Side-chain preferences of a minibinder against a head-to-tail stopper

A phenylalanine projecting from a helix near the amino terminus marked the binding site on the target, the head-to-tail stopper from Micrococcales. Nearby lay aromatic strand residues, a leucine-bearing loop and several charged side chains. The starting design, a 73-residue minibinder, faced this surface with its second and third helices. All complexes described here were modelled, and the outcomes drawn from them were predictions rather than measurements.

Target sequence: MSELDDFYVHTVTVETLTGTDGYGRELFAAPVILTPPDTGVFVEQKRRMVRDANGAEVISESTVYGRPEAADLFLPGSRVTYRGATSHVLTVALNDSGDLELPDHIQVALT

Starting binder sequence: NPSPRALRRMQRMLREMRRLLRHGGYRPKELALFQTLLDIMEAAVRNGEAPDEQVLADLDKAIAMMRRHSRGQ

Each variant carried substitutions in the binder and was built from, and compared with, the running best, initially the starting design.

1. Asp39Phe and Lys61Met removed two salt bridges, from Asp39 in helix 2 to target Arg48 and from Lys61 in helix 3 to target Asp6. Once both were introduced, the design became a much weaker predicted binder. It could not be placed reliably, but losing the bridges may have outweighed any relief of repulsion between Asp39 and target Glu44.

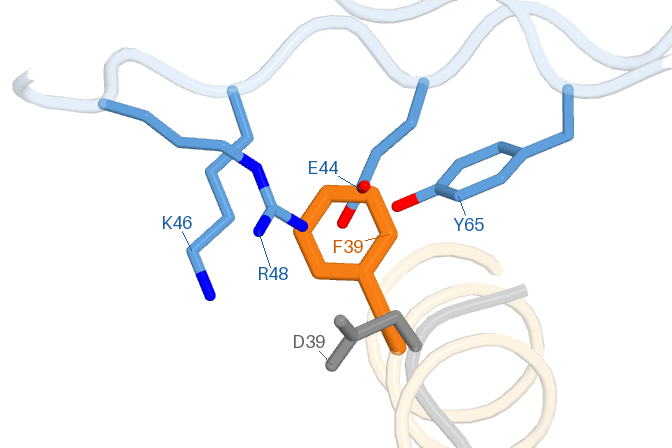
Asp39Phe laid onto the earlier pose, with the old side chain gray, the new one orange, and target Glu44, Lys46, Arg48 and Tyr65 blue. Each close-up shows one of several predicted models, with close polar atoms joined by dashes; the discussion ignores those that don't recur across predictions.

2. Thr36Arg replaced a helix 2 residue that touched target Tyr65 and hydrogen-bonded to target His105, while Asp58His altered a helix 3 residue beside target Asp6 and Phe7. The pair was noted to weaken predicted affinity. The binding geometry was uncertain, and crowding by the long arginine remained only a possibility.

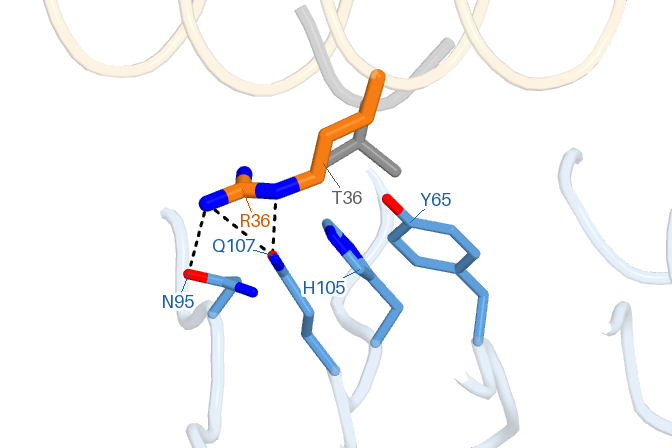
Thr36Arg beside target Tyr65, Asn95, His105 and Gln107.

3. Phe34Ile alone changed the helix 2 ring that rested on target Leu102. The computed verdict was a large loss. No dependable pose emerged, which suggested that a shorter, β-branched side chain could not replace the ring in covering the leucine or supporting the binder's fold.

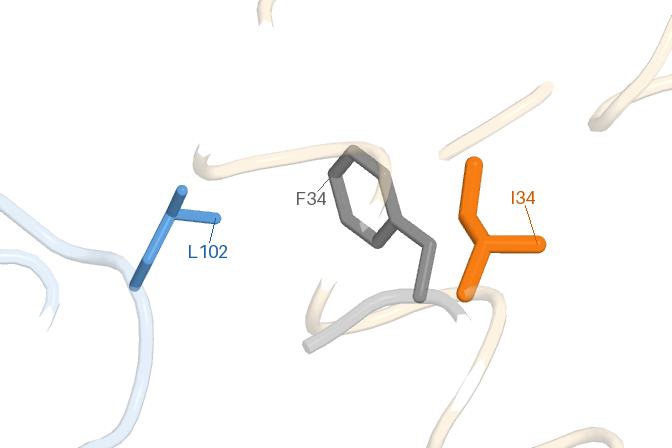
Phe34Ile beside target Leu102.

4. Ala50Ile enlarged a residue in the loop between helices 2 and 3 that had no consistent target contact. With it in place, the design became a much tighter predicted binder and the running best. Ile50 reached target Phe7 and Val9, and binder Ala44 also met Phe7. Burial of this nonpolar patch probably outweighed the packing lost at target Leu102 and His105.

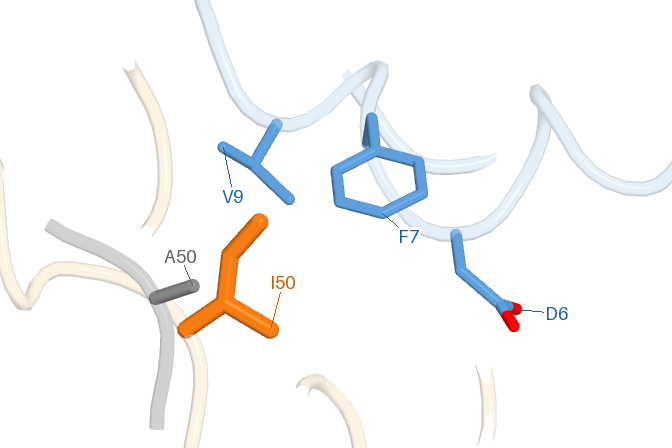
Ala50Ile with target Asp6, Phe7 and Val9.

5. Glu49His replaced the neighbouring loop residue, which then formed a hydrogen bond to target His10 and a salt bridge to target Arg83. This substitution sharply weakened predicted affinity. The complex was poorly defined, but a largely neutral histidine would be expected to partner arginine less well than a carboxylate.

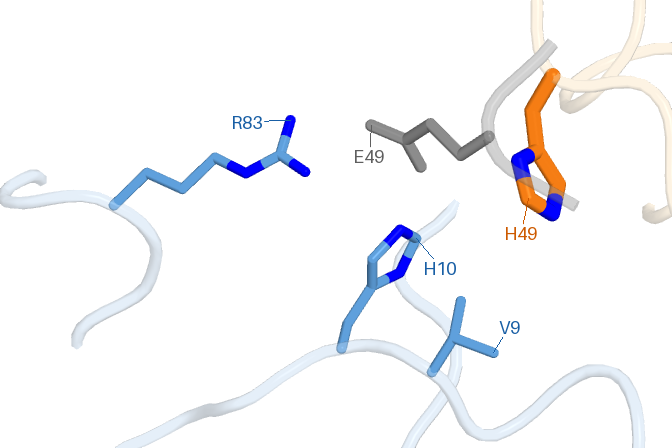
Glu49His laid onto the earlier pose, near target Val9, His10 and Arg83.

6. Lys29Thr shortened a helix 2 residue hydrogen-bonded to the backbone of target Asp96, and His69Asn changed a helix 3 residue lying against target Leu100. The predicted verdict was a heavy loss. Thr29 only grazed target Asp96, Ser97 and Leu100, and Asn69 scarcely reached target Leu102, so the smaller residues may have left this loop poorly covered.

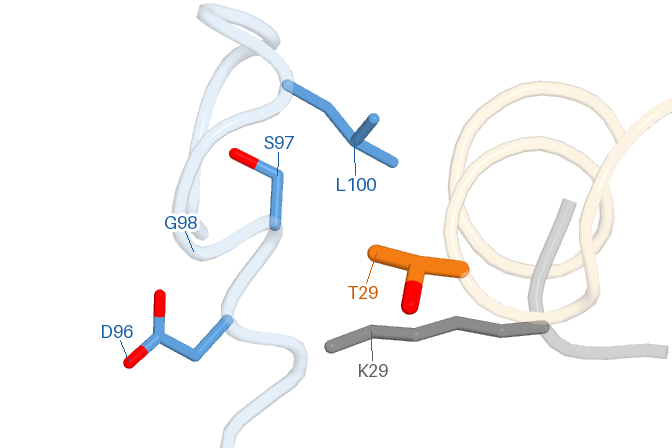
Lys29Thr beside target Asp96, Ser97 and Leu100.

7. Glu30Arg reversed a helix 2 charge next to target Leu100, and Ile40Tyr enlarged a residue of the same helix seated among target Phe7, Phe42 and Tyr65. Once these were made, modelled binding became far weaker. No trustworthy placement was obtained. Tyrosine may have been too bulky for that seat, although the charge reversal could also have contributed.

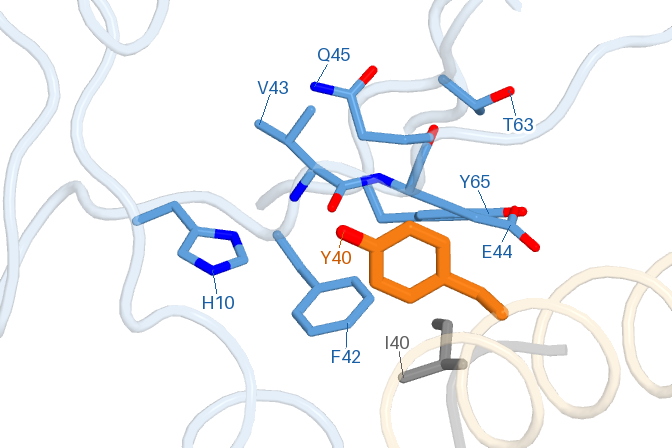
Ile40Tyr laid onto the earlier pose, with target residues including Phe42, Glu44 and Tyr65.

8. Leu33Phe enlarged a helix 2 contact with target Ser97 and Leu102, while Asp58Met removed a carboxylate that touched target Phe7 and the like-charged Asp6. The combination improved predicted affinity and was carried forward. Phe33 spanned target Leu4, Leu102, Pro103 and His105, Met58 kept the Phe7 contact, and binder Lys61 regained its bridge to target Asp6, although binder Glu49 lost its hydrogen bond. Fuller packing, reduced repulsion or both could account for the result.

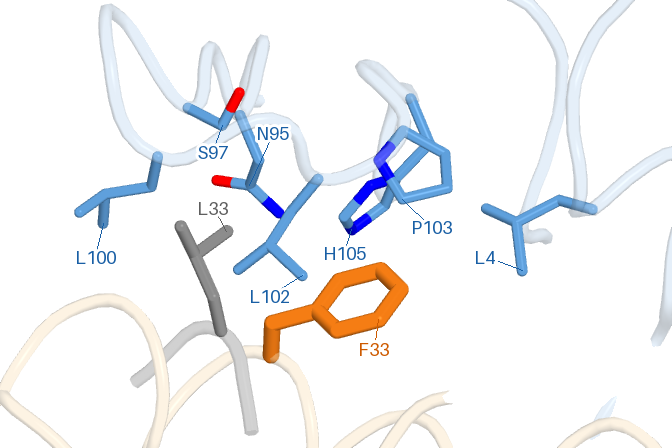
Leu33Phe among target Leu4, Leu102, Pro103 and His105.

9. Asn1Ser changed the binder's amino terminus, which had no lasting target contact, and Asn47Asp charged a residue at the end of helix 2 that only brushed target Arg83. The computed verdict was a gain, and this variant became the running best. Ser1 stayed clear of the target, whereas Asp47 took over the Arg83 salt bridge from binder Glu49, which now lay against that arginine. The new pairing was the likelier cause, though it was not tested alone.

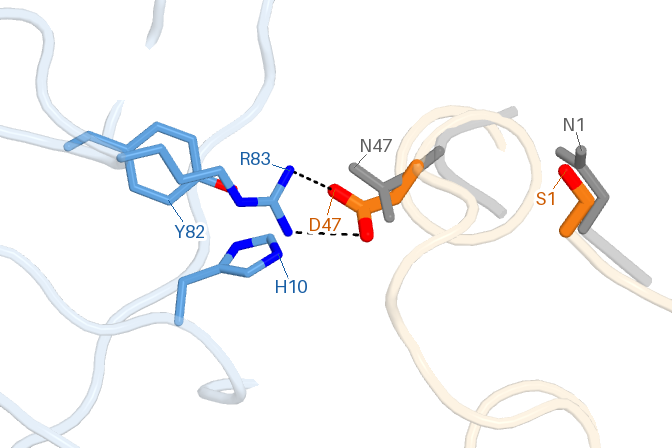
Asn47Asp and Asn1Ser, with target His10, Tyr82 and Arg83.

10. Phe34Tyr added a hydroxyl to the ring on target Leu102, and Met65Ala truncated a helix 3 residue touching target Glu3. With both introduced, the design became a far weaker predicted binder. The pose shifted: Tyr34 met target Leu100 and Leu102, Ala65 met Leu102, and binder Phe33 left target Leu4. Either the added polarity or the lost bulk may have disturbed the fit.

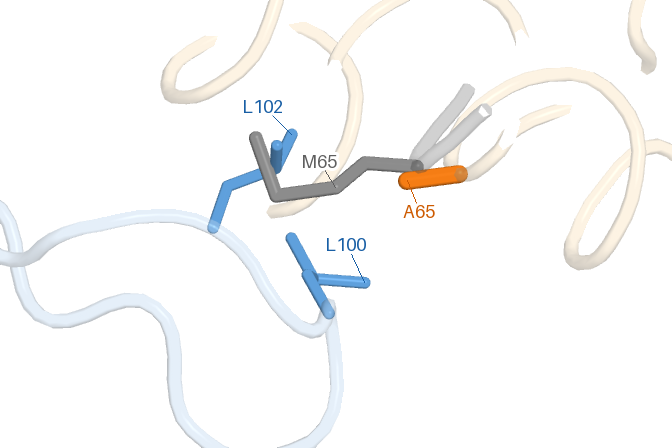
Met65Ala near target Leu100 and Leu102, with the old binder laid onto the new pose.

11. Leu37Glu and Ile40Asn made two helix 2 residues polar, the first having touched target Phe7 and the second target Phe42 and Tyr65. Together they were noted to weaken computed affinity severely. No reliable complex resulted, plausibly because stripping water from a carboxylate and an amide is costly against aromatic rings.

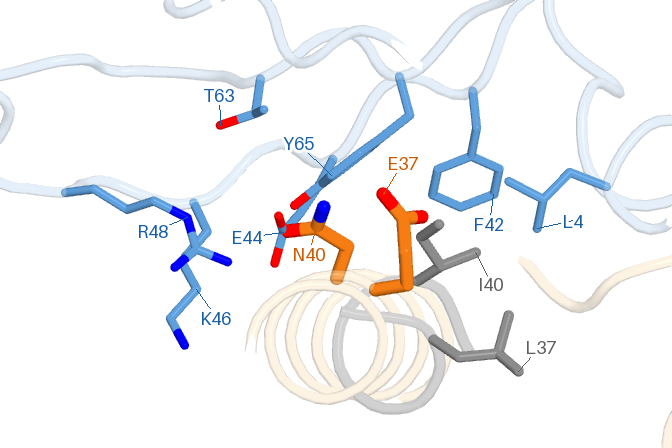
Ile40Asn and Leu37Glu laid onto the earlier pose, with target residues including Leu4, Phe42 and Tyr65.

12. Glu30Leu and Met65Ile replaced residues in contact with target Leu102 and Glu3, respectively. On assessment, the predicted verdict was a loss. Leu30 lay against target Leu100, Ile65 retained Glu3, and the bridge to target Arg83 passed from binder Asp47 back to Glu49. These exchanges did not clearly explain the decline.

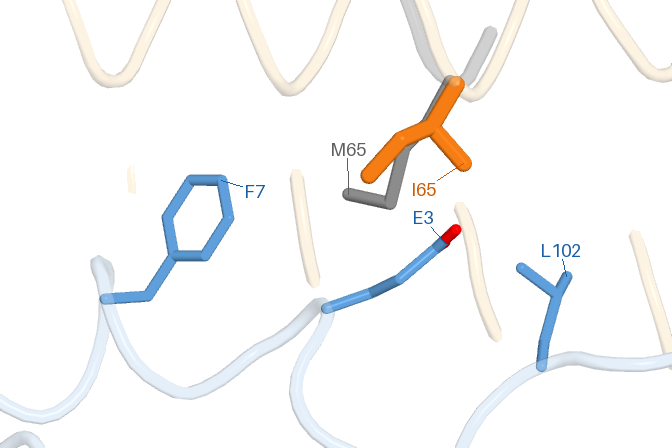
Met65Ile with target Glu3, Phe7 and Leu102.

13. Lys29Asn altered the residue bonded to the target Asp96 backbone and touching target Leu100, while Glu49Trp replaced the glutamate lying on target Arg83. Once they were introduced, predicted binding became much weaker. The binder adopted a different pose, with Asn29 disengaged and Trp49 on target Phe7. The large indole may have favoured a competing arrangement, but its effect was not isolated.

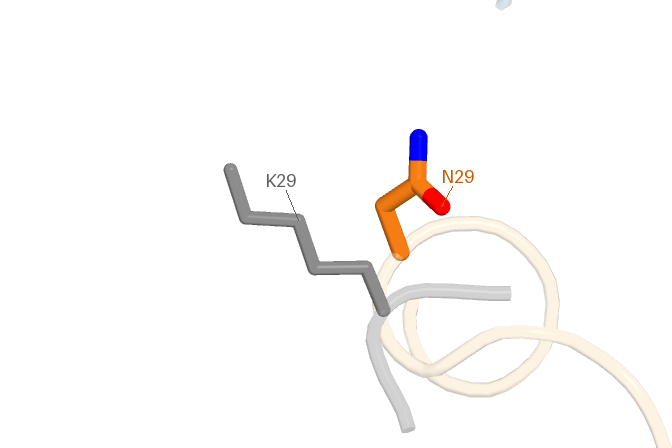
Lys29Asn, with the old binder laid onto the new pose and no target residue near enough to draw.

14. Ile50Phe put a ring at the loop position touching target Val9, and Gln54Ala trimmed a helix 3 residue that only skimmed the same valine. The pair greatly reduced expected affinity. Phe50 reached target Val9 and Phe42, and Ala54 made no stable contact. Binder Ala44 lost Phe42 and binder Asp47 its salt bridge, suggesting that the ring displaced its neighbours.

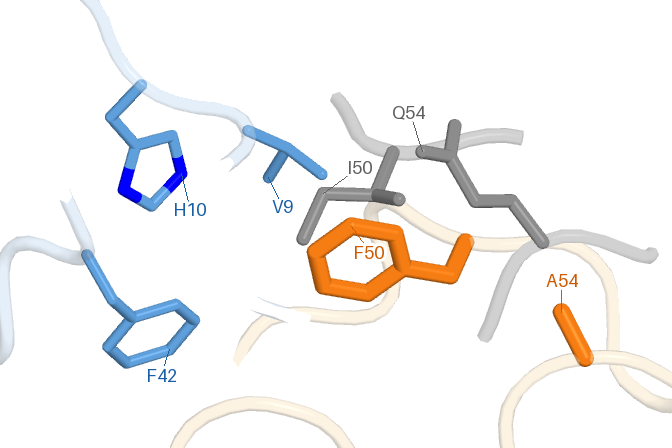
Ile50Phe and Gln54Ala with target Val9, His10 and Phe42.

15. Ile40Lys placed a charge at the contact with target Phe42 and Tyr65, and Met41Val shortened the adjacent residue, which covered target Phe7. The modelled verdict was a loss. Lys40 kept both aromatic contacts, presumably through its methylene groups, but Val41 hardly reached Phe7 and binder Asp39 lost its bridge to target Arg48. Thinner packing and altered charge may both have mattered.

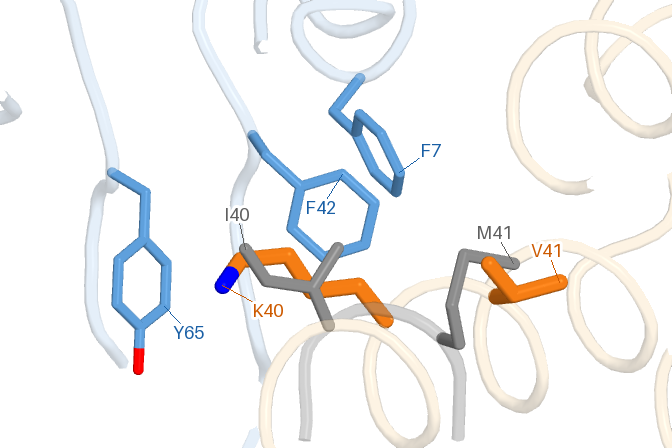
Ile40Lys and Met41Val with target Phe7, Phe42 and Tyr65.

16. Ala6Ser changed a helix 1 residue outside the interface, and Arg46Ala removed a helix 2 side chain in marginal contact with target Gln45. With these introduced, predicted binding became neither appreciably tighter nor weaker, and the running best was kept. Neither new residue engaged the target, consistent with both positions being peripheral.

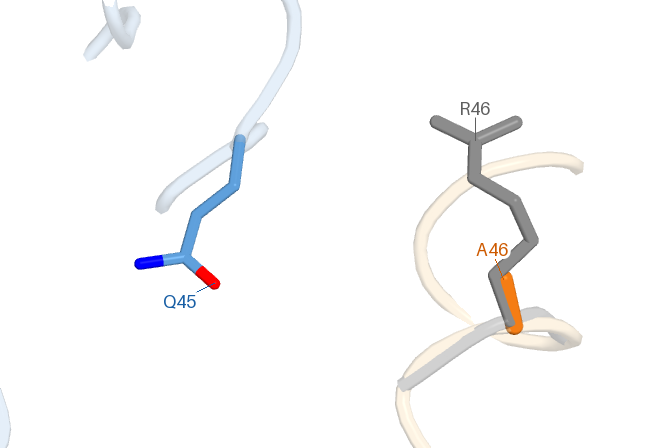
Arg46Ala near target Gln45.

17. Lys29Leu removed the amine from the residue that engaged the target Asp96 backbone and Leu100, while Thr36Val exchanged a hydroxyl for a methyl beside target Tyr65. The pair left predicted affinity about as it was and was not adopted. Leu29 and Val36 preserved the Leu100 and Tyr65 contacts, and binder Ile40 regained target Phe7. The backbone hydrogen bond therefore seemed dispensable where packing was maintained.

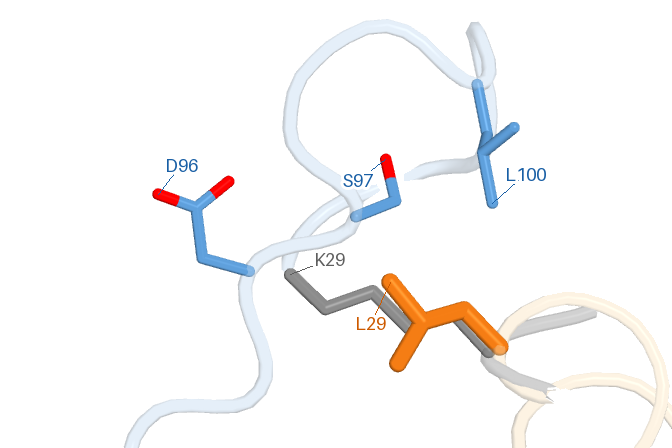
Lys29Leu beside target Asp96, Ser97 and Leu100.

18. Met58Tyr replaced a contact with target Phe7 and Val9. Lys61Thr accompanied it, shortening a residue that bonded to the target Glu3 backbone, bridged to Asp6 and lay along Phe7. The computed verdict was a large loss. Tyr58 touched target Asp6 and Phe7 and bonded to the Asp6 backbone, but Thr61 lost hold of the target, and binder Asp47 and Glu49 parted from target Arg83. The new bond apparently could not compensate.

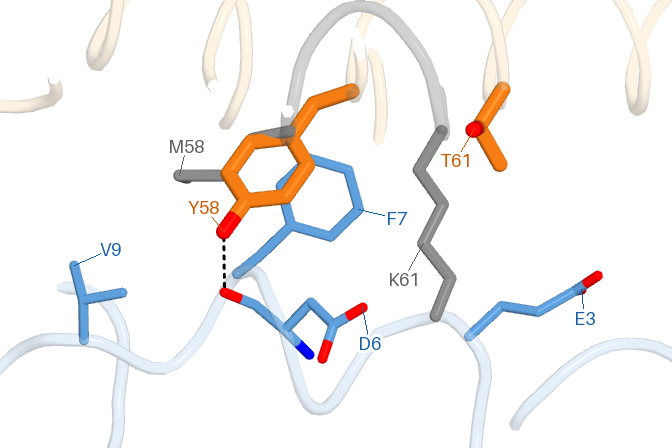
Met58Tyr and Lys61Thr with target Glu3, Asp6, Phe7 and Val9.

19. Thr36Leu enlarged the residue on target Tyr65, and Lys61Phe replaced the lysine engaging target Glu3, Asp6 and Phe7. Once both were present, the design became a much weaker predicted binder. Leu36 touched target Tyr65 and His105, while Phe61 kept Glu3 and Phe7 without the lysine's hydrogen bond or salt bridge. Loss of a positive charge beside two acids was a likely cause, though the leucine could not be excluded.

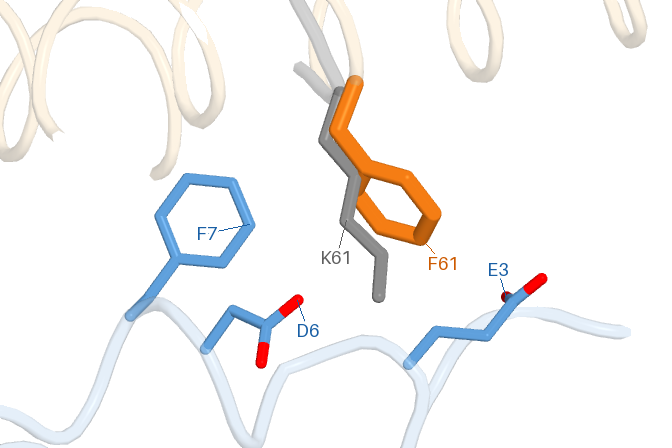
Lys61Phe with target Glu3, Asp6 and Phe7.

The best design overall was variant 9, which carried Asn1Ser, Leu33Phe, Asn47Asp, Ala50Ile and Asp58Met and was predicted to bind far better than the starting design.

Final binder sequence: SPSPRALRRMQRMLREMRRLLRHGGYRPKELAFFQTLLDIMEAAVRDGEIPDEQVLAMLDKAIAMMRRHSRGQ

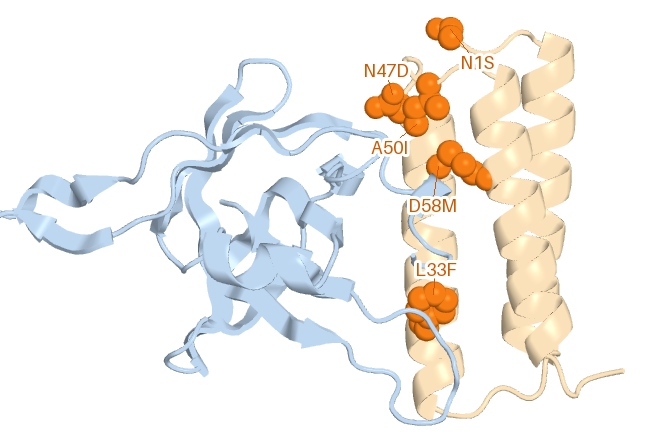
The final complex, with the target pale blue, the binder pale orange and side chains that differ from the start as orange spheres.

Taken together, the predictions favoured a nonpolar centre bordered by complementary charges. On the binder, Phe33 and Phe34 covered the region around target Leu102, Ile40 sat on target Phe42 and Tyr65, and Leu37, Met41, Ile50 and Met58 covered target Phe7 and Val9. At the rim, binder Lys61 and Arg68 paired with target Asp6 and Glu3, binder Asp39 with target Arg48, and binder Asp47 and Glu49 met target Arg83. Single substitutions supported phenylalanine at 34, glutamate at 49 and isoleucine at 50 most directly; the other preferences rested on paired changes or contacts alone.

The predictions disfavoured variants that removed Lys61, made positions 37 and 40 polar, placed aromatic rings at 40, 49 or 50, or shortened the methionines at 41 and 65. Position 29 appeared to need enough reach to touch target Leu100, as lysine and leucine had, and position 36 seemed best kept small, as threonine or valine. Binder positions 1, 6 and 46, with little or no target contact, tolerated the substitutions tried.